The target is bacterial NADH-quinone oxidoreductase subunit E.

Target sequence: MFKTEFEFPEELKTKLQEHINYFPKKRQAILLCLHEIQNYYGYIPPESLKPLADMLELPLNHVEGVVAFYDMFDREDKAKYRIRVCVSIVCHLMGTNKLLKALENILGIKPGEVTPDGKFKIVPVQCLGACSEAPVFMVNDDEYKFESEVQLNEILSRYT

Starting binder, an 84-residue miniprotein: SHHLSPAERRREIFLEARRLARQFERRVRREIAESGDGERIADLERLLEIGKDIYDGAVWEYRPEGNVSLLNDFIYMVRRELAQ

Predicted starting complex, target first:
């Protein structure tokens, strides 16, 4: 059974086009578009990459290259929210291990795993670029400073 | 200081991204100049092109009072590449 061509839903396509129109060159929108797609589906559907490349006027292998270079873009695991935690040595000195342990206690999963309901994925990353502000974590696009397991639980409870 | 304002923190991220962009370009161009391998040179030129696209978009989107996520994405990518 052949699948028809992949098409972005109209609400998503509109947002992608808005991002593309915002930048002086279409290709400059690539990261914002990829984040938009991942937020919409919970991952990057492999079949979405060609339509995106066409909208950006880029070769497919260029878009594939961007997705492959970022471990934050997930082509396999669907998750509604991605909790990015910096595990670099600088962030470790600021207490990242306590943050990771608190996440494991609250969510019942290890780093790299998705909760059974598909809601959260814990994504260890090497650096978020805010090393002086560690321990910092992000839930999708929302940035937070870790203070305690109680505070973390309250923050995560906001994500339905 | 651990009491940086949100705007001060965002400005630090912008300055770091700018510094890394210059370092990344210099590193990659040096490797191109030193390589005798045509396949390696082509890969490095593509890496420069990807990096430029990402950086230009992140700088264009940057607002001191707003979103810096694309700058953080760029910093993450460049640090990974520089560590290799």

Nothing here is measured: every structure and every effect on binding is a computed prediction.

The first trial makes W60L and Y76K in the starting design, the initial parent, and gives a predicted loss in affinity. W60, in the binder's second helix, lies against target Y22, F23 and P24 and hydrogen-bonds to the Y22 backbone. Y76, in the third helix, rests on target Y70, D71, V125 and Q126 and hydrogen-bonds to D71. The variant cannot be placed reliably on the target. Removing two broad aromatic surfaces is a plausible cause, but their shares cannot be separated. The parent stands.

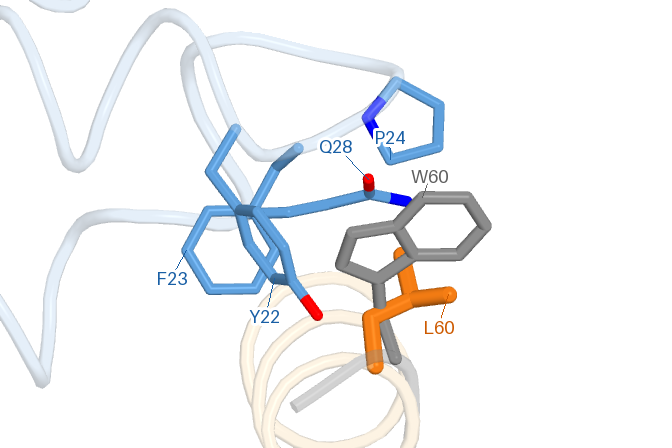
W60L overlaid on the parent's pose near target Y22, F23, P24 and Q28, with the old side chain gray, the new one orange and target residues blue. These views use one predicted model apiece and draw its polar contacts as dashes; a bond that most other predictions lack is treated as absent in the text.

The second trial makes W60F alone, and predicted affinity improves over the parent. Phenylalanine gives up the hydrogen bond but still covers target Y22, F23 and P24, while binder R79 picks up a contact with target L128. The bond is evidently dispensable, and a plain ring seems sufficient for this patch of aromatic and proline side chains. W60F is carried forward.

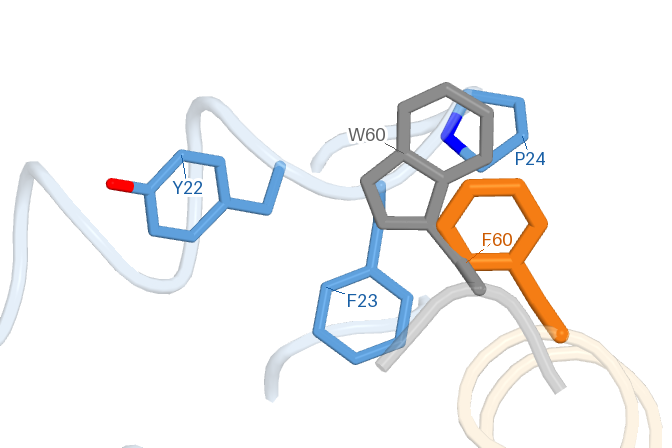
W60F beside target Y22, F23 and P24.

Swapped into the new parent, G36S and F60H are predicted to impair binding. G36 lies in a binder loop with no lasting target contact, and the variant has no dependable pose. Histidine is smaller and more polar than phenylalanine and may suit the Y22 patch less well, although the loop could also miss the flexibility of glycine. Both changes are dropped.

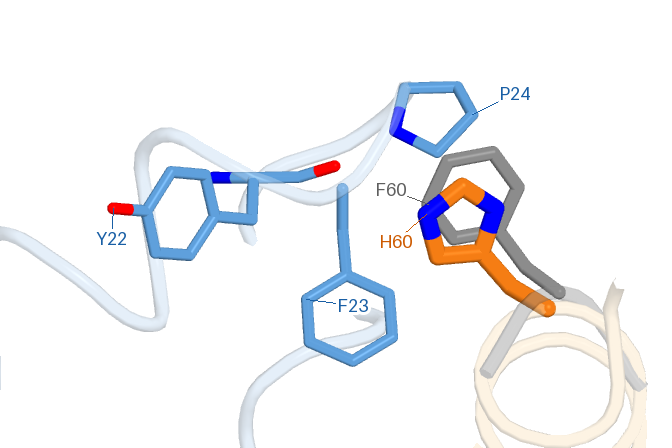
F60H overlaid on the parent's pose, with target Y22, F23 and P24.

The fourth trial combines G57P, D73Q and M77N, for a large predicted loss in affinity. In the parent's second helix, G57 grazes target F23 and Q28. In the third, D73 hydrogen-bonds to target H35, pairs with R84 and touches Y70 and M72, while M77 lies on F69 and Y70. The variant's position on the target is uncertain. Each change is a possible cause: proline disrupts helices, glutamine removes a charge, and asparagine offers aromatic rings little nonpolar surface. None is kept.

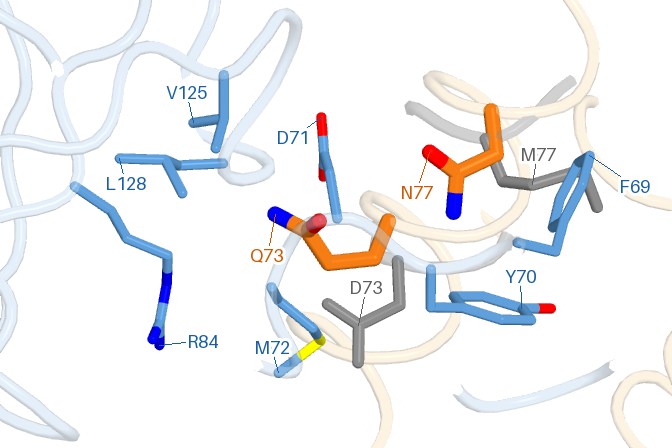
D73Q and M77N among target F69, Y70, D71, M72, R84, V125 and L128.

With L70V and R79Q, both in the third helix, predicted affinity falls far below the parent's. Binder L70 sits against target L31 and L32, and R79 lies along target Q126 and L128. Again no trustworthy pose emerges. Both replacements are shorter and may fail to reach their partners, and valine also favors a helix less than leucine does. The parent is retained.

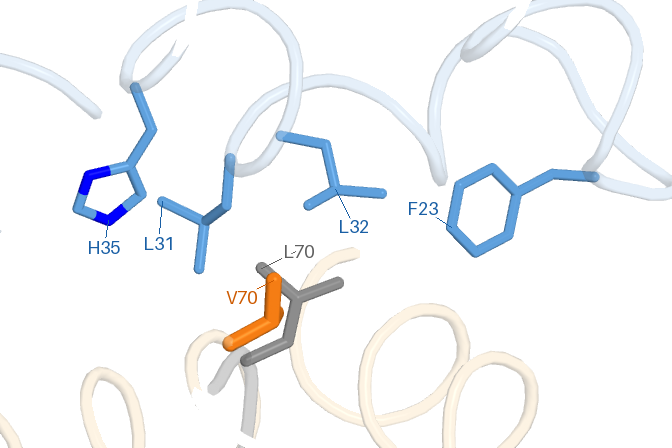
L70V near target F23, L31, L32 and H35.

Introduced together, E61L and R80K boost predicted binding. E61, in the second helix, only brushes target F23 and L32, whereas leucine settles against Y22. In the third helix, K80 preserves the salt bridge that R80 makes to target D71, though with less packing, and binder R79 loses its contact with L128. Extra nonpolar cover for Y22 is a reasonable explanation, but neither change is tested alone. The pair joins the parent.

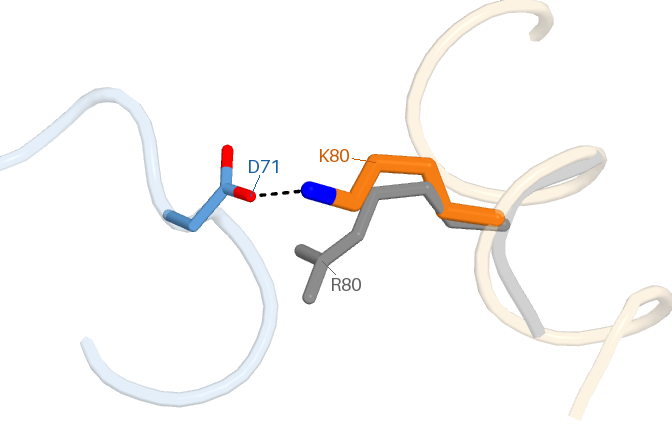
R80K and target D71, with the old binder overlaid on the new pose.

The seventh trial, Q23E with P64K, yields a predicted gain in affinity. Binder position 23, in the first helix, makes no persistent target contact in either form. At the end of the second helix, P64 hardly reaches target Y22, but K64 lies against it, and neighboring binder E65 now touches and hydrogen-bonds to the same tyrosine. Replacing the rigid proline may let this segment fit around the ring, although Q23E could contribute indirectly. Both are carried forward.

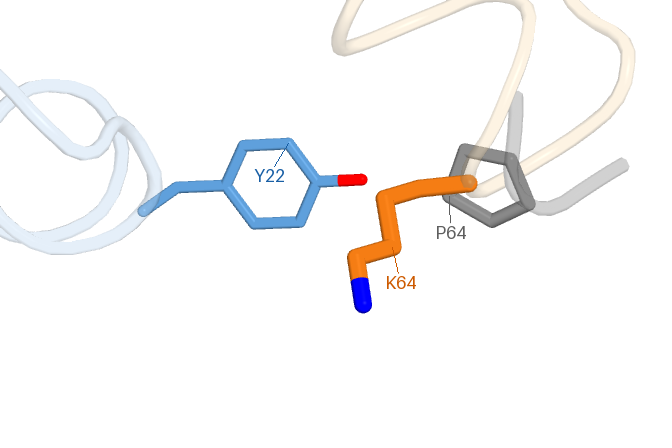
P64K beside target Y22, with the old binder overlaid on the new pose.

For I13L, E65K and D73S, the prediction is a decline from the parent. I13, in the first helix, contacts target C127, whereas leucine merely skims I89. K65 stays against target Y22 without the hydrogen bond of glutamate. S73 loses the bond to target H35 and makes only glancing contact with L31, Y70, M72 and Q126, probably because serine is too short. With three sites altered, no single one can be blamed, and the variant is set aside.

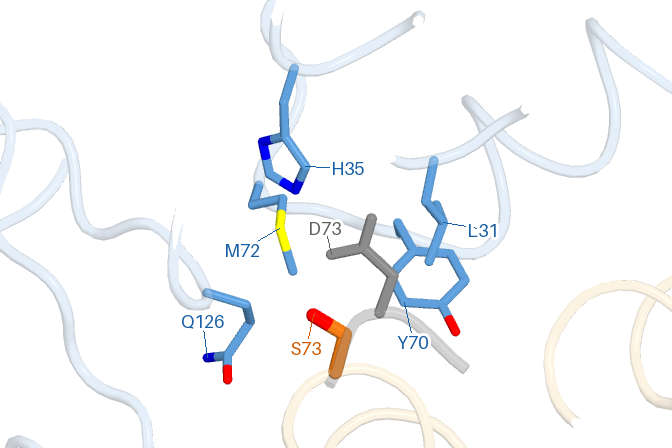
D73S with target L31, H35, Y70, M72 and Q126.

Placed in the same parent, F60H and D73M are expected to weaken binding. H60 hydrogen-bonds to the backbone of target Y22 and keeps F23 and P24, but no longer packs against Y22. M73 reaches target L31 and Q126 at the expense of the H35 bond and the M72 contact. A new hydrogen bond and new packing apparently do not make up for what is lost. Neither change is kept.

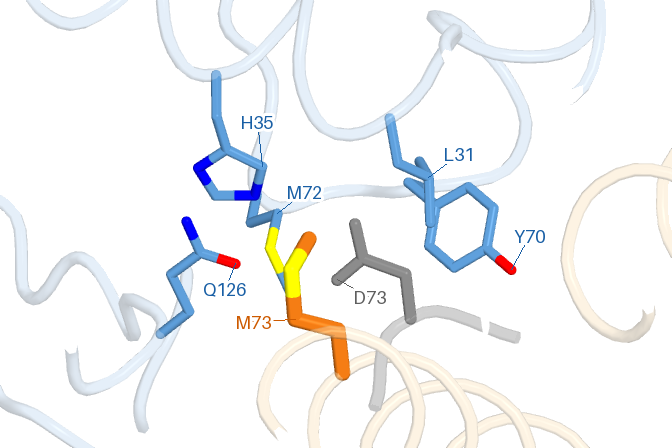
D73M among target L31, H35, Y70, M72 and Q126.

The tenth trial pairs P6A with K80L and brings a predicted loss in affinity. P6, at the start of the first helix, has only a faint contact with target S132, which alanine lacks. Leucine at 80 cannot form the salt bridge to target D71 and scarcely meets it. That missing charge pair is the likelier cause, though proline may also help start its helix. The parent stands.

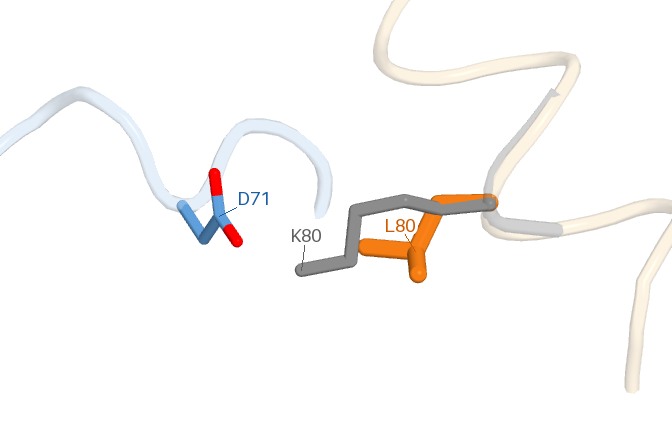
K80L and target D71, with the old binder overlaid on the new pose.

With F60W and E81R, predicted affinity shows no real departure from the parent. Tryptophan restores the bond to the target Y22 backbone and covers the same patch as phenylalanine. R81, in the third helix, rests on target F69 as E81 does. Binder F24 and R46 gain contacts with target F69 and N61, respectively, to no net benefit. The earlier advantage of phenylalanine may therefore depend on context, or be offset here by E81R. The variant is not adopted.

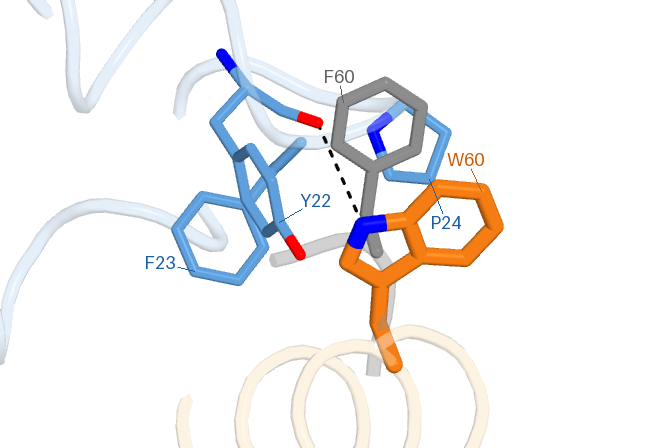
F60W against target Y22, F23 and P24.

Swapped in alone, E12R leaves predicted binding essentially unaltered. Neither side chain at this first-helix position holds a target contact, which probably explains why reversing the charge matters so little. E12 stays.

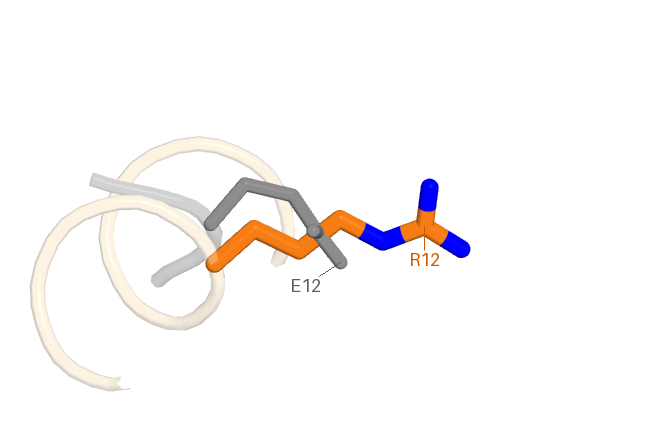
E12R, with no target residue close enough to be drawn.

The thirteenth trial makes E65A, F74V and E81Y, with a predicted gain in affinity. A65 gives up the hydrogen bond and most of the contact with target Y22, and binder L61 also leaves that ring. In the third helix, V74 loses the slight contact of F74 with target Y70, while Y81 takes over from glutamate on target F69, a chemically suitable meeting of aromatic rings. Elsewhere, binder H3, R9 and I75 gain contacts with target M94, C131 and Q126, respectively. The aromatic pairing or a small shift of the binder could be responsible. All three changes enter the parent.

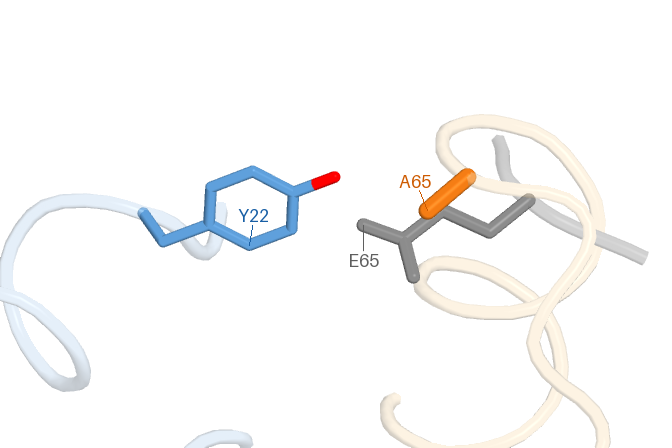
E65A beside target Y22.

For R40E, the prediction is about level with the parent. This second-helix position stays clear of the target with either charge. Binder H3, R9 and I13 nevertheless lose their contacts with target M94, C131 and C127. Local contacts do not explain this, but the unchanged outcome suggests that these interactions contribute little. R40 is retained.

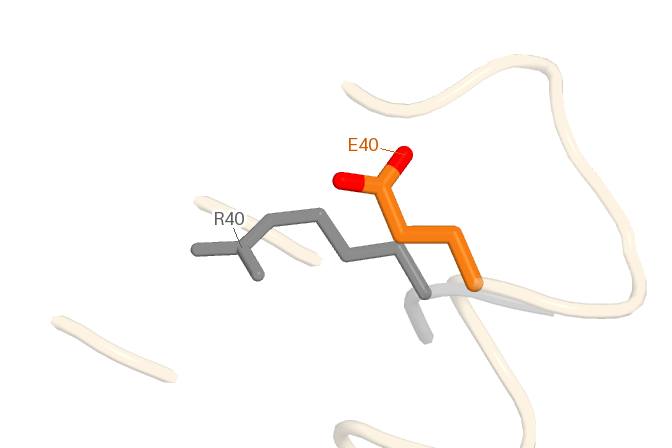
R40E, with no target residue near enough to be shown.

Introduced into that parent, D73E and Y76R do not appreciably alter predicted binding. E73 keeps the hydrogen bond to target H35 and the contact with M72, and also packs against H35, so the longer acid appears to be tolerated. Y76 by now only grazes target D71, M72, P124 and Q126, and arginine replaces this with a salt bridge to D71. Binder L61 returns to target Y22, while the same H3, R9 and I13 contacts disappear. Gains and losses may cancel, and the parent stands.

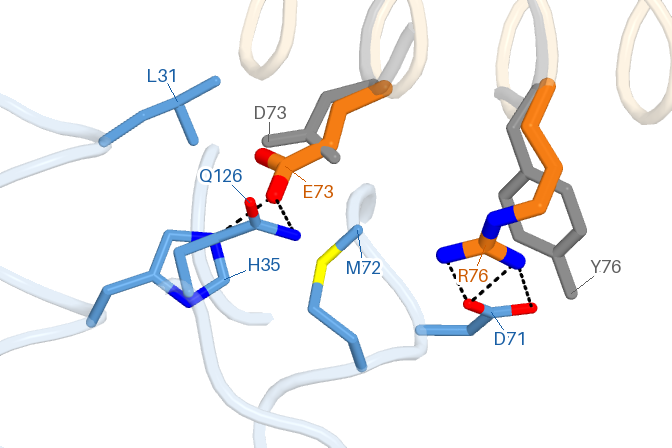
D73E and Y76R near target L31, H35, D71, M72 and Q126, with the old binder overlaid on the new pose.

The best design overall comes from the thirteenth trial and carries Q23E, W60F, E61L, P64K, E65A, F74V, R80K and E81Y. It is predicted to bind far better than the starting design, and its interface is modelled with confidence.

Final sequence: SHHLSPAERRREIFLEARRLAREFERRVRREIAESGDGERIADLERLLEIGKDIYDGAVFLYRKAGNVSLLNDVIYMVRKYLAQ

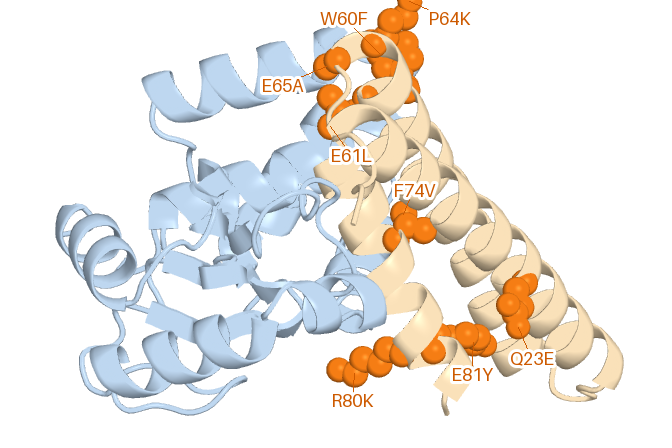
The final complex, with the target pale blue, the binder pale orange and side chains that differ from the start as orange spheres.

Against this target, the predictions favor nonpolar packing by the binder's second and third helices, supported by a few well-placed charges. Binder position 60 suits phenylalanine, or tryptophan, over target Y22, F23 and P24, with lysine rather than proline nearby at 64. Leucine at 70 meets target L31 and L32, while methionine at 77 and tyrosine at 81 cover the region around target F69. An acid at 73 serves target H35, a positive side chain at 80 pairs with target D71, and arginine at 79 lies along target Q126.

Binder L47, I50 and I54 add a nonpolar face toward target L31, V66 and F69, and binder E49 and D53 pair with target R27. These positions are never varied, so their importance is inferred from contacts alone. Binder positions 12 and 40 accept either charge, and the contacts near the binder's N terminus appear dispensable.

The predictions argue against leucine or histidine at 60, proline at 57, shorter side chains at 70, 77 and 79, and loss of the charge at 73 or 80. Each of these appears only alongside other changes, so the cautions are firmest where the pattern recurs, at binder positions 60 and 73.